# Side-chain recognition in a minibinder for HpaR

The target was HpaR, the homoprotocatechuate degradation operon regulator from Alphaproteobacteria.

Target sequence: MIGSSKLAERPKADTLPPIRQSLPMAFLRAREAVMARFRPLLAAHDVSEQQWRVIRVLGESGPLDATEVARRCCIMKPSLTRIIRALAQRKLIIRRKDDDDGRRLILDATPKAHEMITSMMPQINVVYDALEQEFGKDRLEQLLVILEELTETRPS

Starting minibinder: SKEADEILLKYLEEMLRILDKNGDYMEIVAVVLAEVMEEYSGDGSEVREKIDEFQNSDGDDEEFIEALREILERYIKKYREKVESQ

In silico complex, binder last:
């Protein structure tokens, strides 16, 4: 008889029973952990996280219609309508009618928004440098590759 | 099962903490809450209905956040009691 037959060393992290761990919940927790590091910087520039998402998407992609901005930013229609209005009042985005479909609203980041992004880059880099030091630069690069691969996985 | 209820309770508590720290997460929390309730309790419909109400109206962000908080607090109480009784 082997002594301590019930003594299987459990992993330090909780080992879940046969019930699968929630990926959506894991992504939410990870997102909050990352975004909490940026929150003081966003507050210093008087932008909410949602406003920042819109500015970033437009700055990186160029002009997009409002439906595509909502989809990429994960922002619901009533909230996006208010965000568009607020950012336009601050002259951080412009709104124009689509050349091909006058009912479509096209959004674009202004030079003022590009200047804001540029002015924030040094502090953004400090946040990323700290995350890389604490978590591991190679680990972060691997994580991004895995997430990109997951995003490209298609249902059979 | 008690294990599923414990996992769900942990997730509910984490979502409430996230929502309390940053209301800008309200949409993401709402979607994840609906999915988690469907997967672990079999019924995400209350949350999905609240999402539909917000999307189909001139929804007030603060009102939606408060509705989500109320739902989360109610579920936490329910599953905390359920876990304790098992």
């Amino acid at each position: 008889m082997i002594g301590s037959s019930k003594l299987a060393e459990r992993p330090k992290a909780d080992t879940l029973p046969p019930i699968r761990q929630s990926l959506p919940m894991a992504f939410l927790r990870a997102r909050e952990a990352v975004m909490a590091r940026f929150r003081p910087l966003l507050a210093a520039h008087d932008v909410s996280e949602q406003q920042w998402r819109v500015i970033r998407v437009l700055g990186e992609s160029g002009p997009l219609d409002a439906t595509e901005v909502a989809r990429r930013c994960c922002i619901m229609k009533p909230s996006l309508t208010r965000i568009i209005r607020a950012l336009a009042q601050r002259k951080l985005i412009i709104r124009r009618k689509d050349d091909d479909d006058g009912r479509r609203l096209i959004l674009d980041a202004t030079p003022k928004a590009h200047e804001m992004i540029t002015s924030m880059m040094p502090q953004i880099n400090v946040v990323y440098d700290a995350l890389e030091q604490e978590f591991g630069k190679d680990r972060l690069e691997q994580l991004l590759v895995i997430l990109e691969e997951l995003t490209e996985t298609r249902p059979s | 099962s008690k294990e599923a209820d414990e996992i769900l309770l942990k997730y509910l508590e984490e979502m409430l903490r996230i929502l309390d720290k940053n209301g800008d997460y309200m949409e993401i929390v709402a979607v994840v809450l609906a999915e988690v309730m469907e997967e672990y309790s079999g019924d995400g419909s209350e949350v999905r209905e609240k999402i539909d109400e917000f999307q189909n109206s001139d929804g007030d962000d603060e009102e939606f956040i408060e509705a989500l908080r109320e739902i989360l607090e109610r579920y936490i109480k329910k599953y905390r009691e359920k876990v304790e009784s098992q």

All structures and binding outcomes here were predicted by computation, and none was measured.

## 1. Positions 22, 28 and 32

The first mutant changed the binder from N to E at position 22, I to V at 28 and V to I at 32, and it ranked worse than the start. Loop residue 22 lost its hydrogen bond to the target's E49, plausibly because a carboxylate cannot replace an amide as donor. In helix 2, V28 touched the target's L28 instead of R31, while I32 kept its partners.

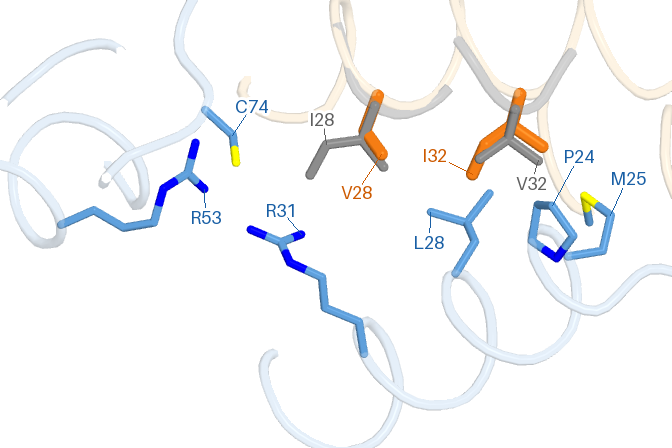
V32I and I28V near target P24, M25, L28 and R31, with old side chains gray, new ones orange and target residues blue. Here and below, any dashes link polar atoms that lie close in one sampled model; the text counts only contacts that most of the models share.

## 2. Positions 15 and 25

With M to L at position 15 and Y to I at 25, the mutant came out ahead in the prediction and became the working design. L15 still packed against the target's M25. In the loop, I25 touched only the target's E32, giving up the tyrosine's broader packing and hydrogen bonds to E32 and E49. The binder's D24 gained a backbone hydrogen bond to target Q50, but the contacts did not readily explain the improvement.

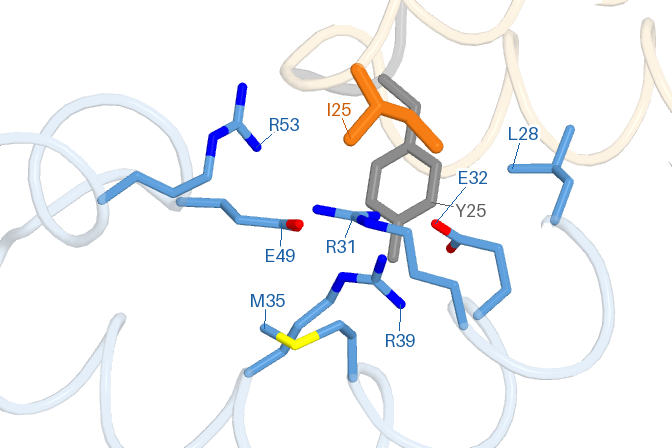
Y25I near target R31, E32 and E49.

## 3. Positions 4, 31 and 61

Substituting A to M at position 4, V to F at 31 and D to E at 61 ranked better, and all three were carried forward. M4 reached the target's I19, and F31 met C74 and M76 where valine had made no steady contact. In helix 4, E61 kept the hydrogen bond to target S79 and salt bridge to R82 while adding packing against both. Greater reach may have helped at any of these positions.

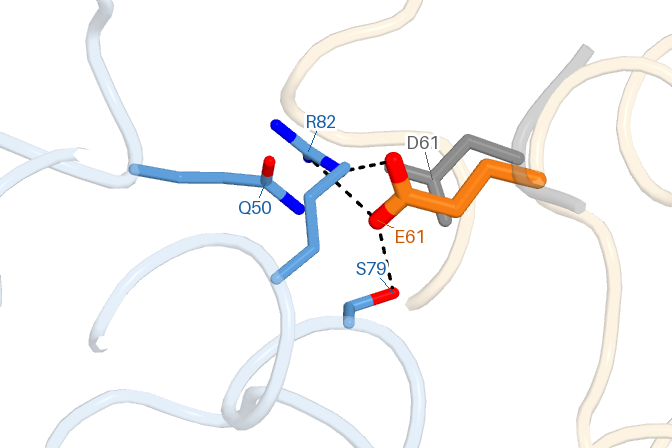
D61E near target S79 and R82.

## 4. Positions 3, 14 and 54

E to R at position 3, E to F at 14 and F to M at 54 left the mutant far behind in the prediction. R3 lost contact with the target's I19. F14 packed more widely from helix 1 but sacrificed the salt bridge to target R29. In helix 3, M54 still touched target M76 and P78, though perhaps less snugly than a flat, rigid ring.

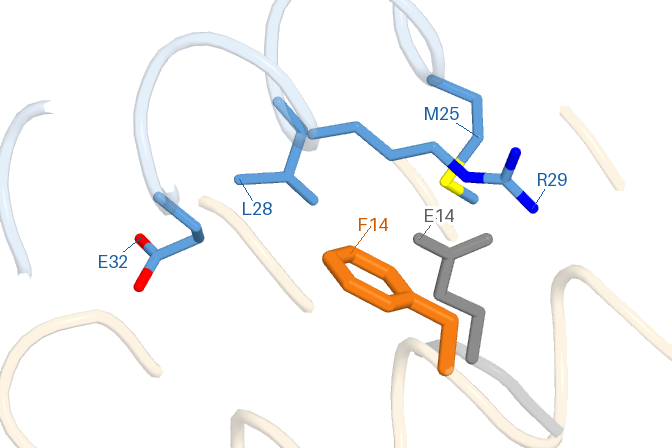
E14F near target M25, L28, R29 and E32.

## 5. Positions 1, 39 and 55

A mutant carrying S to W at position 1, E to D at 39 and Q to F at 55 was predicted to bind much more weakly. The terminal W1 found the target's K12 and L16, D39 lost a marginal contact with R20, and F55 stayed against M76. These contacts offered no clear cause.

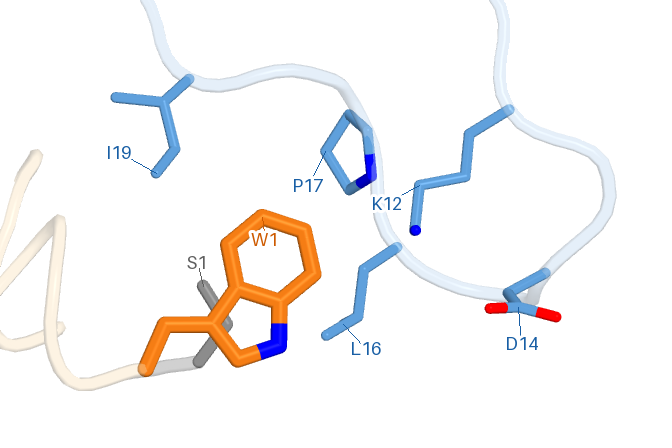
S1W near target K12 and L16.

## 6. Positions 14, 35 and 54

The combination of E to K at position 14, E to N at 35 and F to N at 54 ranked far worse. No reliable bound arrangement emerged, so new contacts could not be read. In the earlier pose, lysine would have faced the like-charged R29 of the target, and polar asparagine would have replaced the ring against M76 and P78. Either could have been costly.

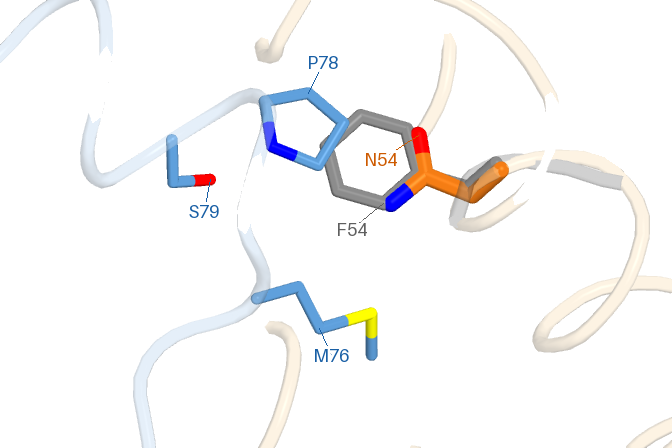
F54N laid onto the earlier design's pose, near target M76, P78 and S79.

## 7. Positions 25, 27 and 55

After I to E at position 25, E to D at 27 and Q to N at 55, the mutant fell far behind in the prediction. E25 formed salt bridges with the target's R31 and R39 but lay near the acidic E32 and E49, whose repulsion may have offset them. D27 traded hydrogen bonds with target Q50 and S79 for one to the M76 backbone, and N55 bonded to the K77 backbone. The binder's N22 also let go of E49.

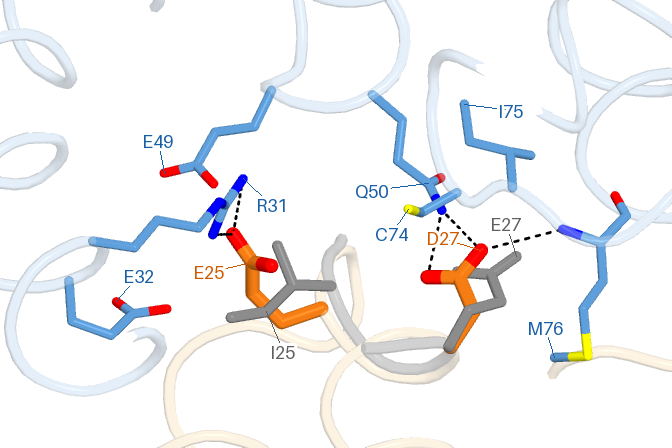
E27D and I25E near target R31, E32, E49, Q50 and M76.

## 8. Positions 4, 25 and 61

Weaker binding was predicted for M to K at position 4, I to W at 25 and E to D at 61. K4 still touched the target's I19, while D61 lost its packing on S79 and R82. W25 spread across target L28, R31, E32, M35 and E49 and hydrogen-bonded to E49, while the binder's N22 lost its own bond there. As with tyrosine, broad contact at 25 accompanied the lower-ranked design.

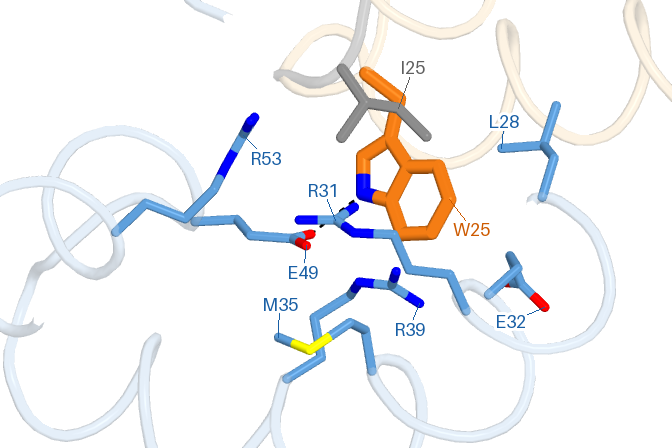
I25W near target L28, R31, E32, M35 and E49.

## 9. Positions 15 and 22

Pairing L to M at position 15 with N to P at 22 ranked worse. M15 touched the target's L28 as well as M25. P22 accepted a backbone hydrogen bond from target R39 but had no donor for E49. That echoed the first mutant, although restoring methionine may also have undone part of an earlier gain.

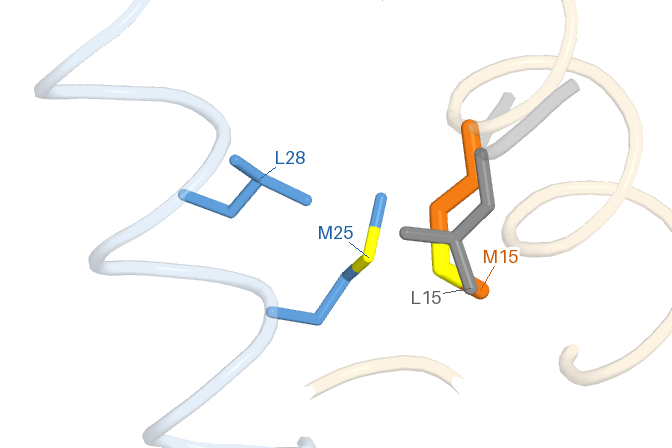
L15M near target M25 and L28.

## 10. Positions 25 and 36

I to Q at position 25 with V to T at 36 came out far behind, and the prediction gave no dependable pose. I25 had rested on the target's E32, and V36, in helix 2, on M25. Both substitutions made a packing side chain more polar, which may have made burial less favorable.

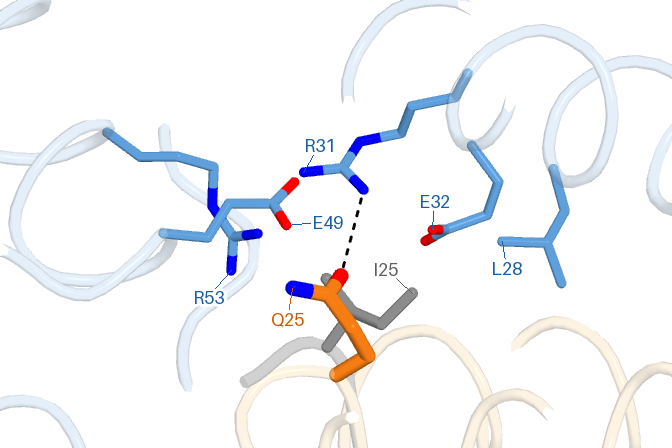
I25Q near target R31, E32 and E49.

## 11. Positions 55 and 61

The mutant with Q to F at position 55 and E to D at 61 ranked worse. F55 stayed on the target's M76, but the binder's F64 lost contact with it. D61 kept the salt bridge to target R82 and lost S79, again suggesting that glutamate's extra length suited this site.

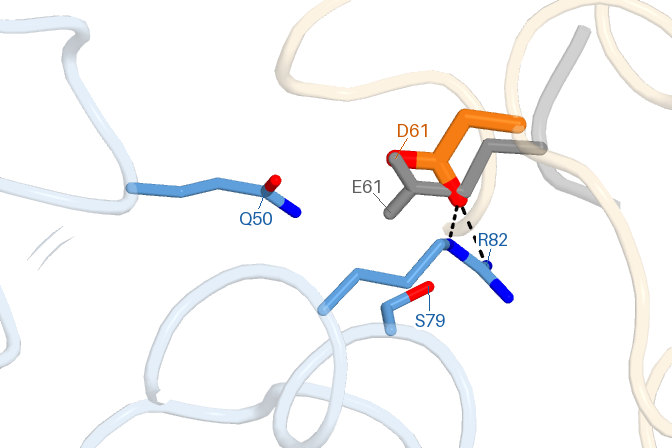
E61D near target S79 and R82.

## 12. Positions 7, 18 and 35

Tighter binding was predicted for I to Q at position 7, I to F at 18 and E to A at 35, making this the working design. In helix 1, Q7 left the target's I19 and only grazed Q21, while F18 added R29 to its contacts with L28 and E32. A35 settled against target P24, a nonpolar ring likely to suit a methyl group better than a carboxylate. No substitution could be credited alone.

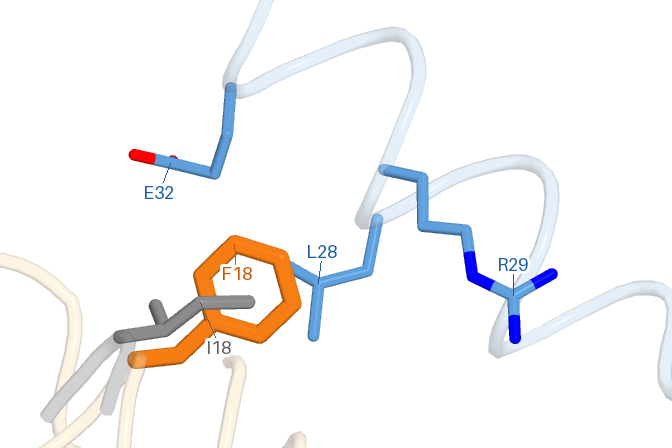
I18F near target L28, R29 and E32.

## 13. Positions 14 and 54

Though conservative, E to D at position 14 and F to L at 54 ranked far worse. D14 retained the salt bridge to the target's R29 but stopped packing against it, and L54 kept M76 but lost P78. The binder's E61 also lost target S79. Charge and hydrophobicity were apparently insufficient without the original reach and shape.

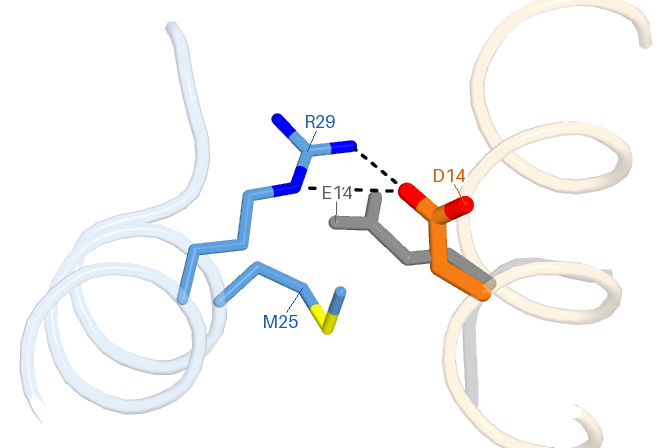
E14D near target M25 and R29.

## 14. Positions 18 and 27

F to L at position 18 and E to D at 27 left the ranking about level, and neither was kept. L18 lost the target's R29, while D27 lost S79 but held Q50 and M76. Those lost contacts seemed dispensable, casting suspicion on the other substitutions in mutant 7.

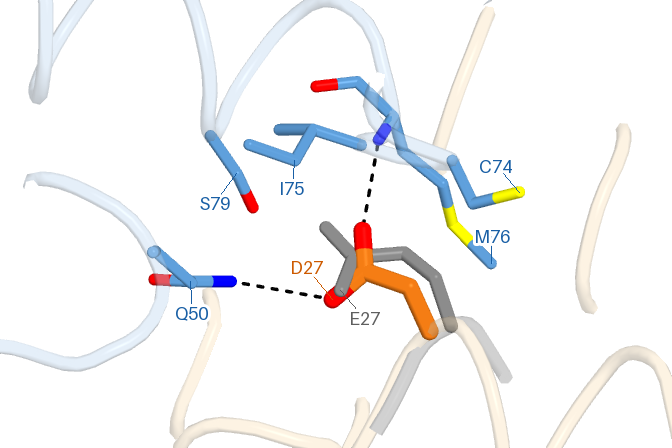
E27D near target Q50, M76 and S79.

## 15. Positions 11, 26 and 60

Y to N at position 11, M to F at 26 and D to S at 60 made little predicted difference and were set aside. N11 kept the target's M25 but lost hydrogen bonds to Q21 and the S22 backbone. The binder's E39 bonded to S22 instead, possibly compensating. F26 scarcely met the target, and S60 made no steady contact.

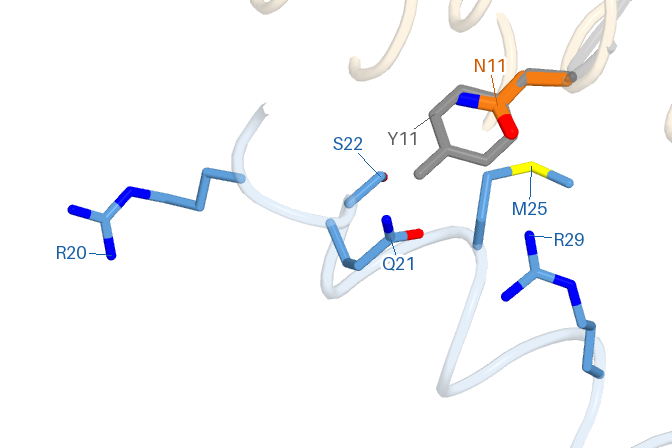
Y11N near target Q21, S22 and M25.

## 16. Positions 11, 17 and 60

With Y to N at position 11, R to E at 17 and D to S at 60, the ranking was essentially unchanged, and the working design stood. N11 now hydrogen-bonded to the target's R29, and the binder's E39 again took up S22. Neither E17 nor S60 held a steady target contact.

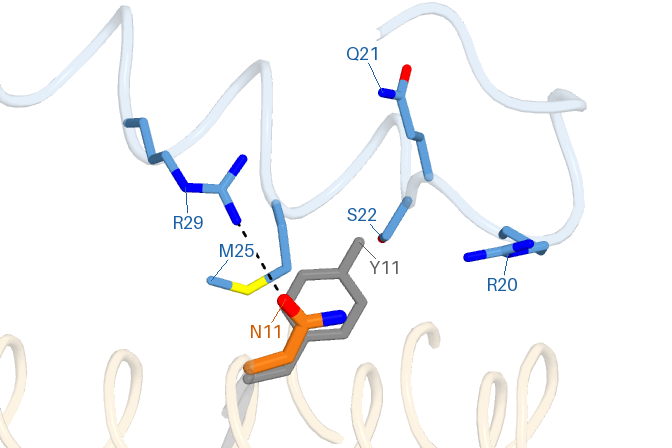
Y11N near target S22, M25 and R29.

## What the predictions favor

Mutant 12 was the best design overall, ranking far better than the start with a confidently predicted interface. It carried M4, Q7, L15, F18, I25, F31, A35 and E61.

Final sequence: SKEMDEQLLKYLEELLRFLDKNGDIMEIVAFVLAAVMEEYSGDGSEVREKIDEFQNSDGDEEEFIEALREILERYIKKYREKVESQ

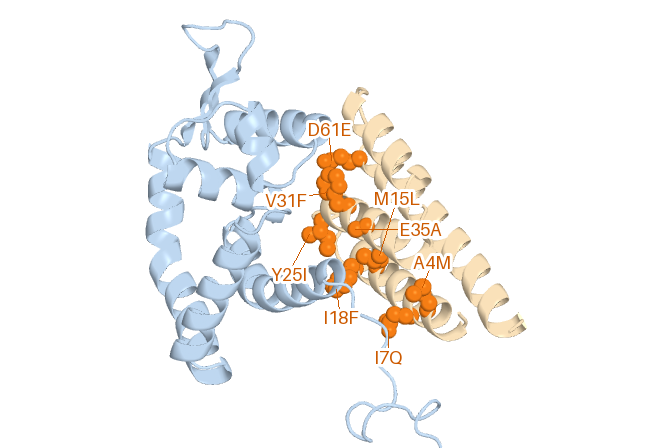
The final complex, with the target pale blue, the binder pale orange and side chains differing from the start as orange spheres.

The predictions favored nonpolar cover for two target patches. Binder L15, F18, V32, A35 and V36 covered the patch formed by P24, M25 and L28, while F31, I51, F54 and F64 gathered around M76, with F54 extending to P78. Polar partners completed the interface: glutamate at 14 for target R29, asparagine at 22 for E49, and glutamate at 61 for S79 and R82. Isoleucine was preferred at 25 and glutamine at 55, whereas 11, 18 and 27 appeared more tolerant.

The predictions argued against bulky aromatic or polar residues at 25, added polarity at 36, loss of the donor at 22 and a shorter acid at 61, though each was tested alongside other substitutions. Above all, they favored keeping both E14 and F54: the two were only ever replaced together, and every such mutant ranked far worse.